Design review of a nanobody against a Streptomyces acyl carrier protein

The site on this Streptomyces acyl carrier protein poses a problem of mixed chemistry. Its helices expose aromatic and aliphatic side chains right beside acidic ones, so a binder has to cover greasy surface while accommodating charges that prefer water. The binder here is a 113-residue nanobody. All structures and effects described below come from computation, with nothing measured by experiment.

Target sequence: MSHDLVKDLVVRTAADVLGVRPEDVAQAGDLTEFSTYTSFRALDIVESLEQHLGVEVDAPDLIPHNLRRIDALCRMFRPRAESGPAQMPKEPHGV

Starting nanobody: QVQLVESGGGLVQPGRSLRLSCAASGYTFVIIVMAWYRQAPGKQRELVASIDLDGDTRYADSVKGRFTISRDNGKNTVYLQMNSLKPEDTAVYYCNVPLTKYWGQGTQVTVSS

Computed backbone of the complex, before any changes:
């Protein structure tokens, strides 16, 4: 049995940022169903995923649809995680 | 190819106000967070304020209560209302889409007697 390591990381990261259980995140159709969800926390999820995977996302991908759905986050990060470990430093992320 | 264009900077006396604007173009989608940074001569660039699509805001402690960030729905434009300006606010102000390399050219704000 294979497992989806990117999905596991996305679910755990979103759960940690939103302050909810990973099981609830895995079952959610849209992260906006959690009362703690905001666009700032969505960006915190993306930033944490970039740091864990050592990659950066493209600015056009930073849209509400891509950030509030687990499947969309996975699509955003899975190809980048498979590209290898090369990373580029970014300017400060606004924290 | 995203372009960010700042405007509204100038020379003003202490205690006065300015309103900065940042317009984003080159996107077909709504940008979820926009931010203002500033950089004074010889200092590192620092976050001033940011705003998300829902209107939630974050501010640097040094500007809380004096600066207000706001957003125009439907224009991909963000504003920074700067009240009670101090000489310490003198800097080049940049807008940015957080987590990206897209920065505006900057607009100079000078607060001096």

Numbering runs sequentially along each chain and follows no antibody scheme. At the start, CDR1 lies across the target from Ser39 and Leu43 to Ala59, Pro64 and Leu67. CDR2 gathers around target Phe40, and CDR3 meets target Leu43, Val46, Glu47 and Ala59. Each mutant is made from the best nanobody so far, called the reference, and compared with it.

The first mutant changes leucine 99 to tyrosine in CDR3, where the leucine rests on target Leu43, Val46 and Glu47. Set against the reference, its predicted binding is inferior. The mutant cannot be placed reliably on the target, so contacts offer no explanation.

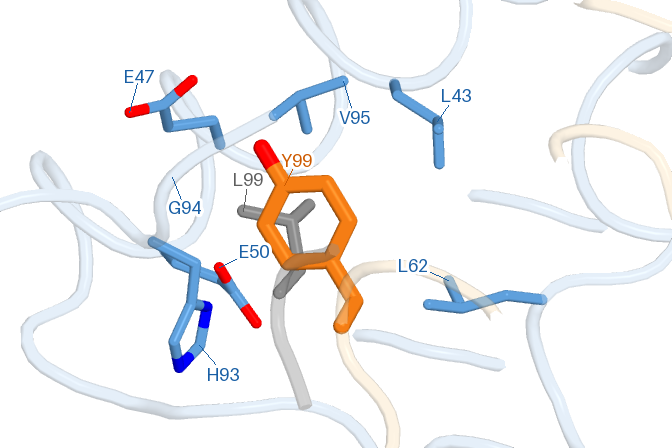
Leucine 99 to tyrosine, with the old side chain gray, the new one orange, and target residues including Leu43, Glu47 and Glu50 blue. These views use one predicted model apiece and draw its polar contacts as dashes; the discussion ignores those that don't recur across predictions.

In CDR2, aspartate 56 to asparagine alters a residue lying against target Phe40. The computed result is a gain in affinity, and this mutant becomes the reference. Asn56 keeps the contact, and binder Asp52 gains a hydrogen bond to the Phe40 backbone, while binder Leu53 leaves target Pro64. A neutral amide probably sits more comfortably than a carboxylate beside an aromatic ring on an acidic surface.

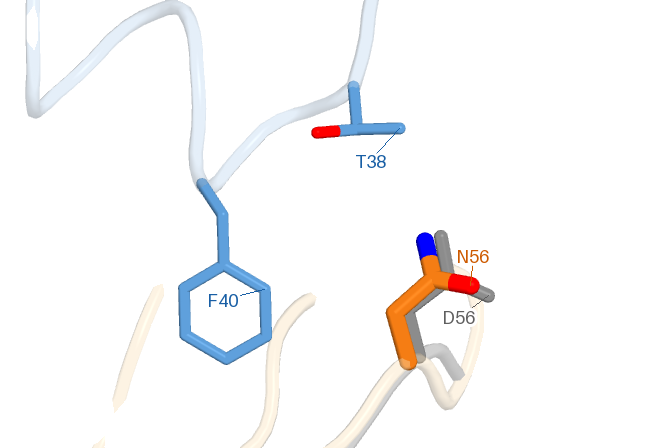
Aspartate 56 to asparagine, beside target Thr38 and Phe40.

Leucine 99 to tyrosine is tried on this new background, where the leucine touches target Leu43, Val46 and Glu47 and makes a backbone hydrogen bond to target Lys90. The mutant is predicted to underperform the reference. Tyr99 hydrogen bonds to Glu47 but gives up Val46 and Lys90, suggesting that the flat ring fits less well than a branched side chain.

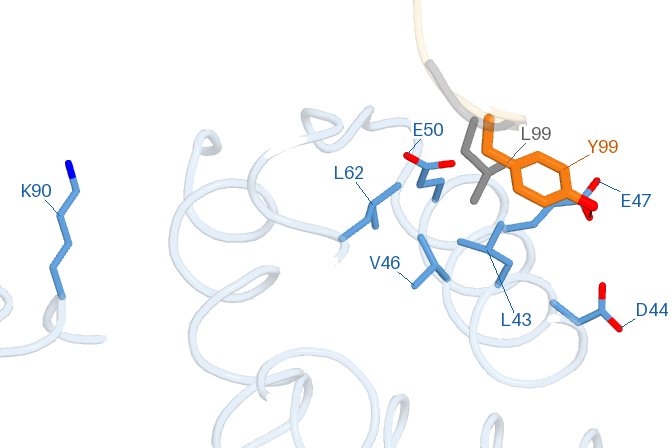
Leucine 99 to tyrosine, among target Leu43, Val46, Glu47 and Lys90.

Proline 98 to lysine replaces a CDR3 residue that contacts His93 in the target's tail. The substitution stabilizes the modelled complex and is carried forward. Lys98 only grazes target Leu43 and Leu62, but target Ser39 gains a contact with binder Ile32 and a hydrogen bond with binder Asp54. The benefit may come from a freer loop or from positive charge near an acidic helix.

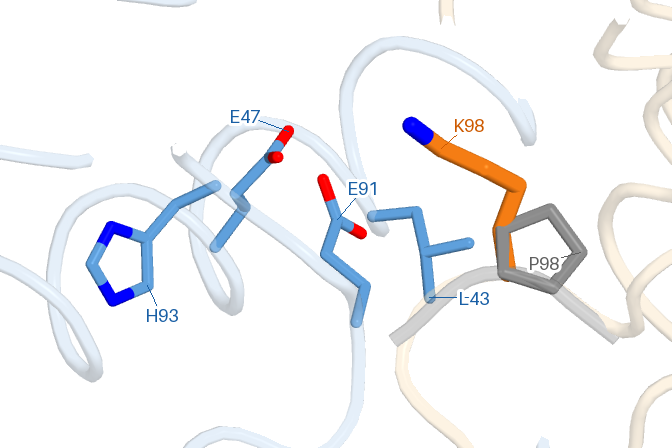
Proline 98 to lysine, with target Leu43, Glu47, Glu91 and His93.

Aspartate 52 to methionine changes the CDR2 residue that sits against target Ser39 and Phe40 and hydrogen bonds to the Phe40 backbone. The predicted effect on binding is strongly negative. No dependable pose emerges, though the loss of a short polar side chain able to engage the backbone is a plausible cause.

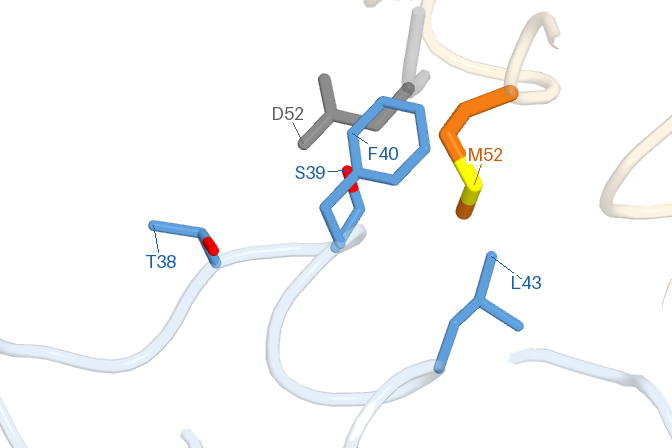
Aspartate 52 to methionine, near target Ser39, Phe40 and Leu43.

Leucine 99 to tyrosine is next made alongside binder Lys98, with the leucine again on target Leu43, Val46 and Glu47. In the prediction, this mutant performs far worse than the reference. Tyr99 reaches target Leu62 and hydrogen bonds to target Glu50, but leaves Leu43, and binder Tyr102 loses target Ala59. The new polar bond apparently cannot repay the disturbed packing.

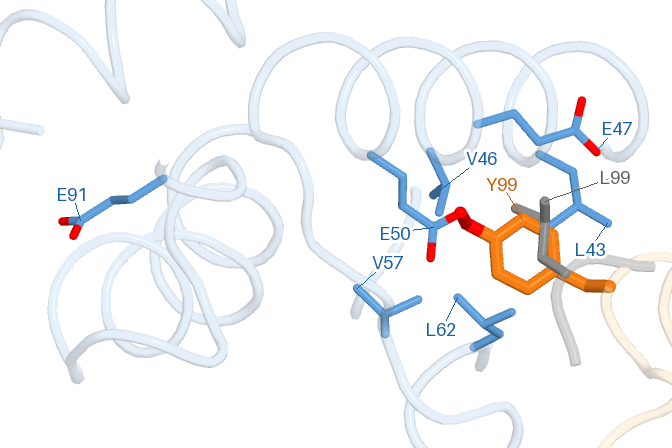
Leucine 99 to tyrosine, with target Leu43, Val46, Glu50 and Leu62.

Aspartate 52 to asparagine keeps the shape of the residue at target Ser39 and Phe40 but removes its charge. Compared with the reference, computed binding is far inferior, and the mutant has no trustworthy placement. Since size hardly changes, the carboxylate itself seems to matter, perhaps because backbone NH groups at the start of a helix favor a negative partner.

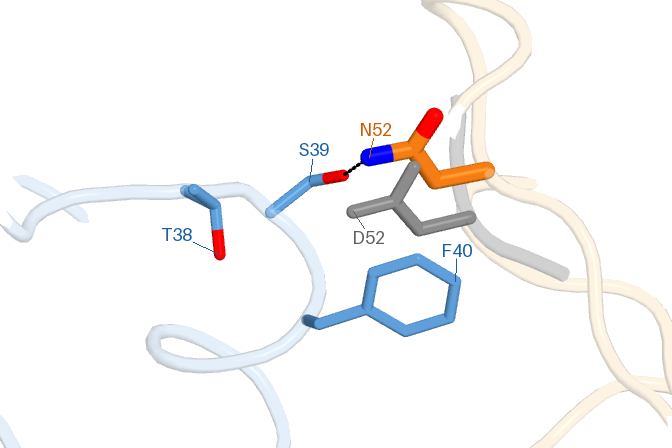
Aspartate 52 to asparagine, beside target Thr38, Ser39 and Phe40.

Leucine 53 to valine shortens a CDR2 side chain that only brushes target Ser39. The calculation gives a loss in affinity. Valine is just as marginal a contact, while binder Val30 loses target Pro64. Any structural cause is probably indirect, through the neighboring loop.

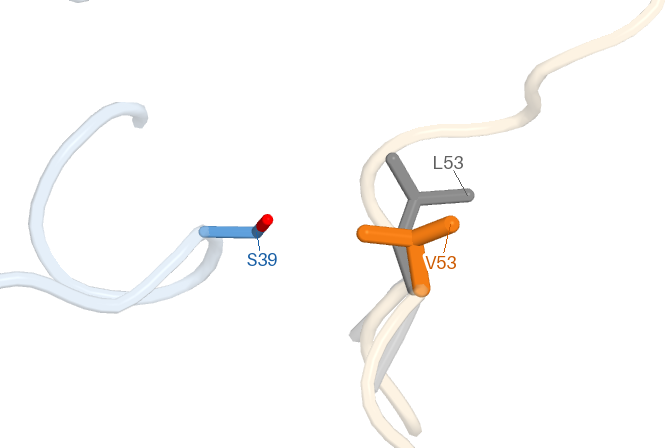
Leucine 53 to valine, near target Ser39.

Serine 50 to isoleucine enlarges a small CDR2 residue that lies against target Phe40. Its predicted standing is far below the reference. No convincing bound arrangement is found, so it remains an inference that the branched side chain takes space the ring needs.

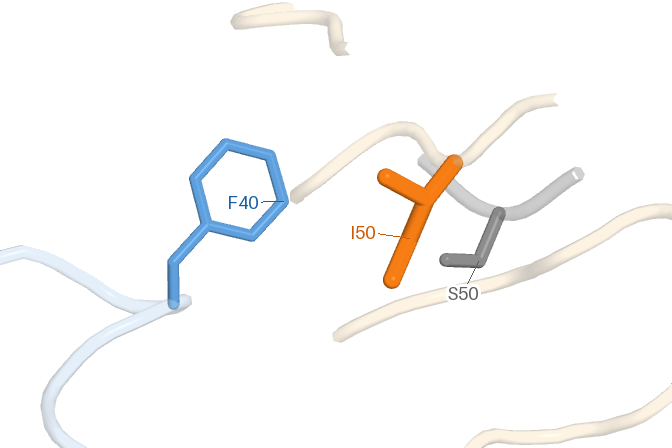
Serine 50 to isoleucine, next to target Phe40.

Threonine 57 to proline affects a CDR2 position in glancing contact with target Phe40. It leaves the modelled complex about as stable as before, and the reference stays. Proline is equally peripheral, which may explain the tolerance.

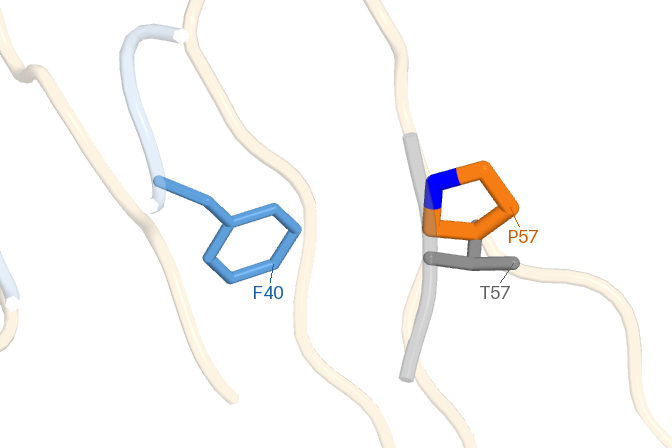
Threonine 57 to proline, with target Phe40.

Leucine 99 to methionine puts a longer, unbranched hydrophobe where leucine meets target Leu43, Val46 and Glu47. The computed effect on binding is negative. Met99 keeps those partners and adds target Glu50, and binder Val30 gains target Ile63, so the contacts alone do not explain the loss. A more flexible chain may cost more to hold in place.

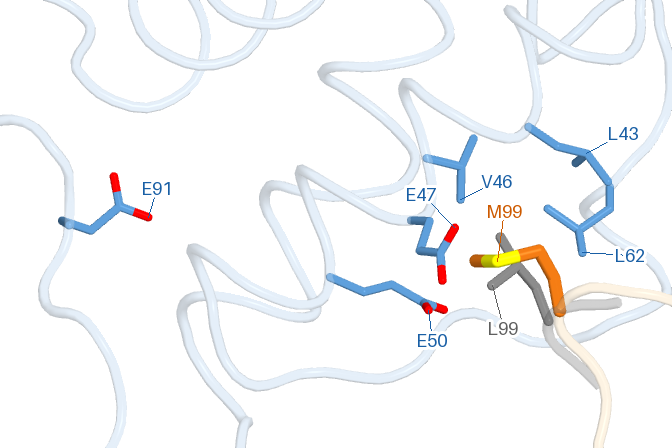
Leucine 99 to methionine, among target Leu43, Val46, Glu47 and Glu50.

Aspartate 52 to leucine puts a nonpolar group of similar size at the contact with target Ser39 and the Phe40 backbone. The mutant is predicted to perform far worse than the reference. Its position on the target is uncertain, but a leucine side chain cannot accept a hydrogen bond, consistent with a need for the carboxylate.

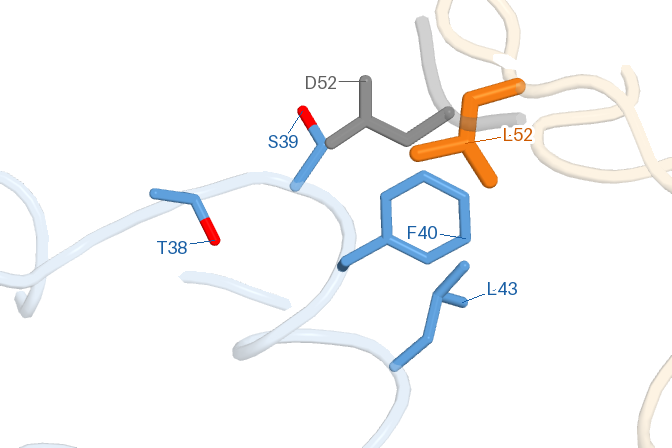
Aspartate 52 to leucine, near target Ser39, Phe40 and Leu43.

Threonine 100 to proline changes a CDR3 residue resting on target Ala59. Set beside the reference, its modelled binding is inferior. Pro100 keeps Ala59, and binder Lys98 gains salt bridges to target Asp44 and Glu47. However, binder Arg58 loses its own bridge to Asp44, and binder Val30 and Tyr102 leave target Pro64 and Ala59, respectively. The stiffer loop seems to rearrange the interface at a net cost.

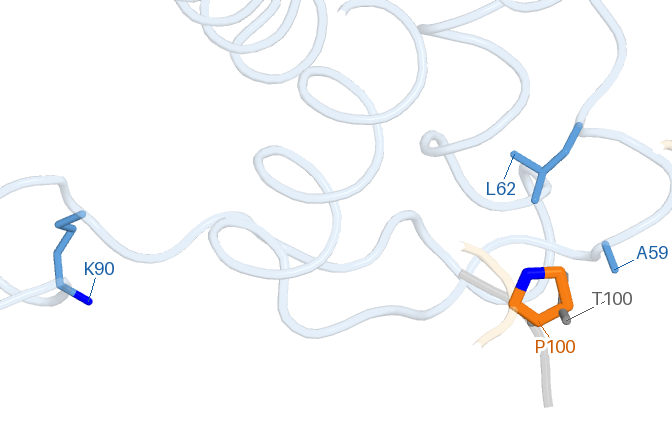
Threonine 100 to proline, with target Ala59, Leu62 and Lys90.

Phenylalanine 29 to tryptophan enlarges a CDR1 ring that, in the reference, lies on target Ala59. The prediction is a gain in affinity, and the mutant becomes the reference. Trp29 covers both Ala59 and target Pro60. The broader indole likely buries more of this nonpolar patch, and proline rings generally pair well with aromatic faces.

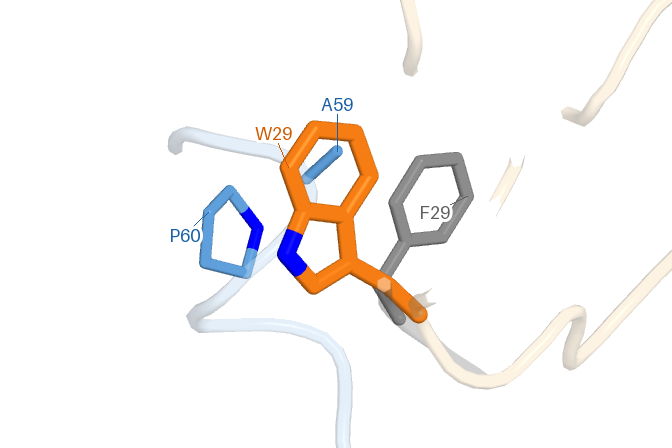
Phenylalanine 29 to tryptophan, beside target Ala59 and Pro60.

Aspartate 54 to threonine replaces a CDR2 residue that hydrogen bonds to target Ser39. The mutant is expected to underperform the reference by a wide margin. Thr54 makes no lasting contact, and binder Val30 loses target Pro64, although binder Ile32 gains target Ile63. Threonine's hydroxyl probably lacks the reach to preserve the bond.

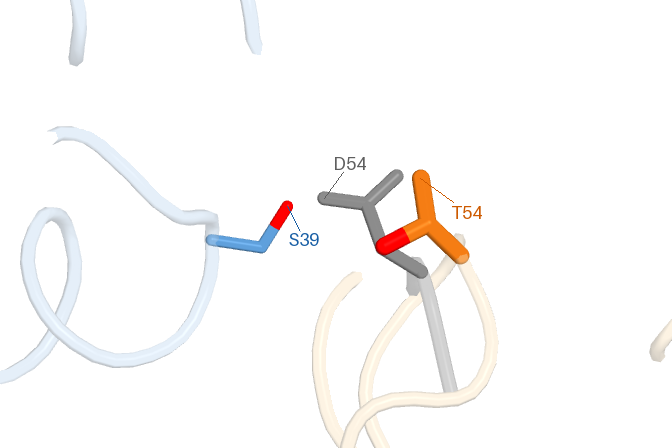
Aspartate 54 to threonine, near target Ser39.

Leucine 99 to alanine trims the side chain spanning target Leu43, Val46 and Glu47 to a methyl group. This greatly destabilizes the predicted complex. Ala99 retains only Leu43, and a new contact between binder Ile32 and target Ile63 seems too little to offset the uncovered surface.

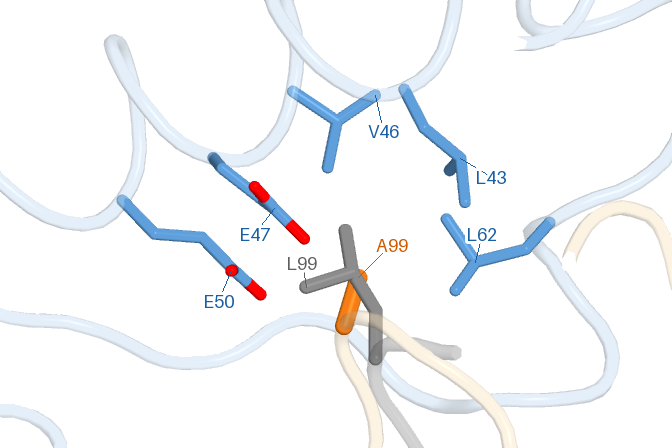
Leucine 99 to alanine, among target Leu43, Val46 and Glu47.

Aspartate 52 to methionine recurs with binder Trp29 present, the aspartate still engaging target Ser39 and the Phe40 backbone. The computed effect on binding is strongly negative. Once more there is no reliable pose, suggesting that the larger CDR1 ring cannot stand in for this polar anchor.

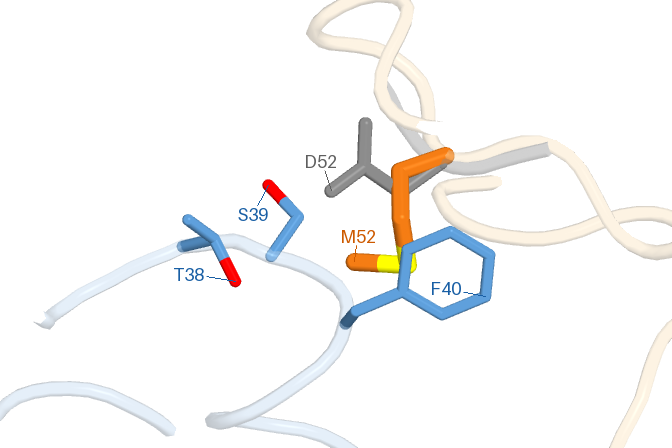
Aspartate 52 to methionine, laid onto the earlier design's pose, with target Thr38, Ser39 and Phe40.

Leucine 99 to tyrosine is also made on this background, where leucine still meets target Leu43, Val46 and Glu47. As modelled, it performs far worse than the reference. Tyr99 reaches target Leu62 and hydrogen bonds to target Glu50, and binder Lys98 pairs with Glu47. Yet Val46 is released, binder Ile32 loses target Leu67, and binder Thr100 loses target Ala59. The ring appears to displace useful packing.

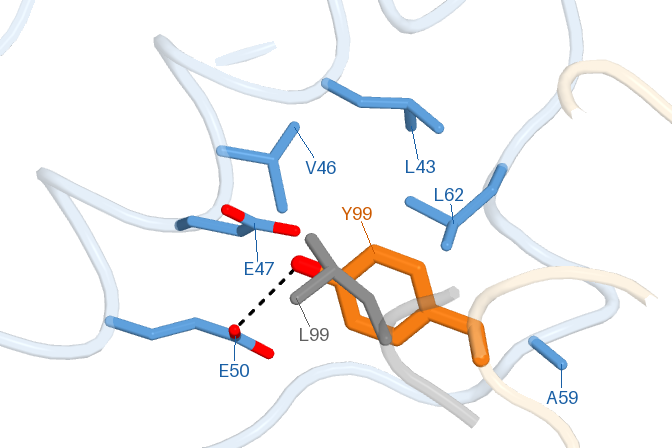
Leucine 99 to tyrosine, with target Leu43, Val46, Glu47, Glu50 and Ala59.

Leucine 99 to arginine brings a positive charge to the same contact with target Leu43, Val46 and Glu47. Against the reference, its predicted binding is far inferior. Arg99 forms a salt bridge with target Glu50 and touches target Leu62, but loses Val46. An ion pair is probably a poor trade for a close hydrophobic fit here.

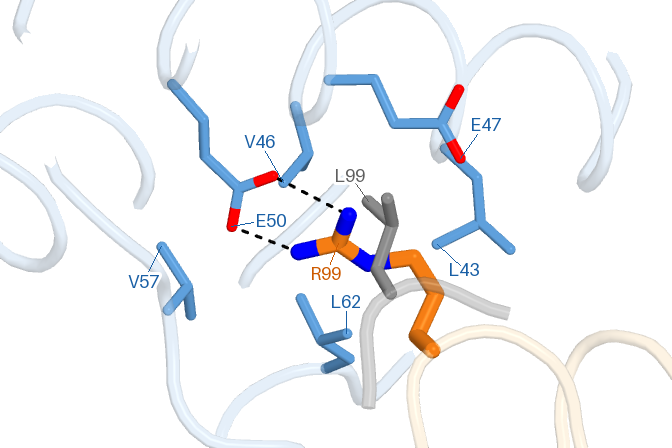
Leucine 99 to arginine, among target Leu43, Val46, Glu47, Glu50 and Leu62.

The best design overall carries aspartate 56 to asparagine, proline 98 to lysine and phenylalanine 29 to tryptophan. Its predicted binding is far better than that of the starting nanobody, with moderate confidence in the modelled interface.

Final nanobody: QVQLVESGGGLVQPGRSLRLSCAASGYTWVIIVMAWYRQAPGKQRELVASIDLDGNTRYADSVKGRFTISRDNGKNTVYLQMNSLKPEDTAVYYCNVKLTKYWGQGTQVTVSS

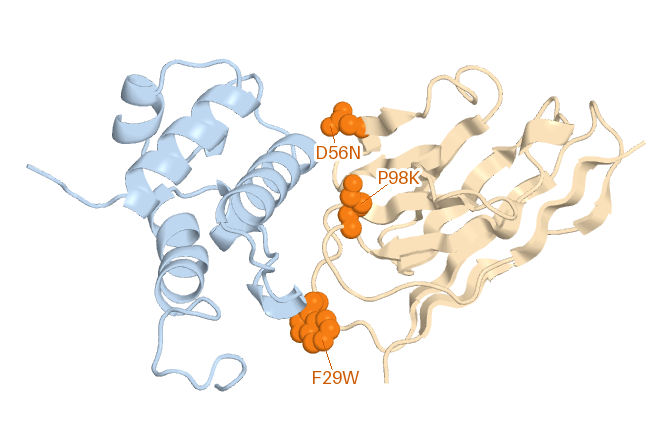
The whole final complex, with the target pale blue, the binder pale orange and the side chains that differ from the start as orange spheres.

The predictions favor a binder that surrounds target Ser39 and Phe40 with compact polar side chains: aspartates at binder positions 52 and 54 for hydrogen bonding, a small serine at 50 and a neutral amide at 56. Binder Arg58 bridges to target Asp44, and binder Val30, Ile32 and Val33 supply nonpolar packing, though none of these is tested by substitution. Leucine is preferred at binder position 99, over target Leu43 and Val46, and a broad aromatic ring at 29, over target Ala59 and Pro60. In CDR3, lysine at 98 and threonine at 100 each fare better than proline.

The predictions argue against removing the carboxylate at binder position 52 or 54, adding bulk at 50, or shortening leucine to valine at 53. They also discourage reaching for the target's glutamates from position 99, where every mutant that gains a hydrogen bond or salt bridge gives up packing and is expected to bind more weakly.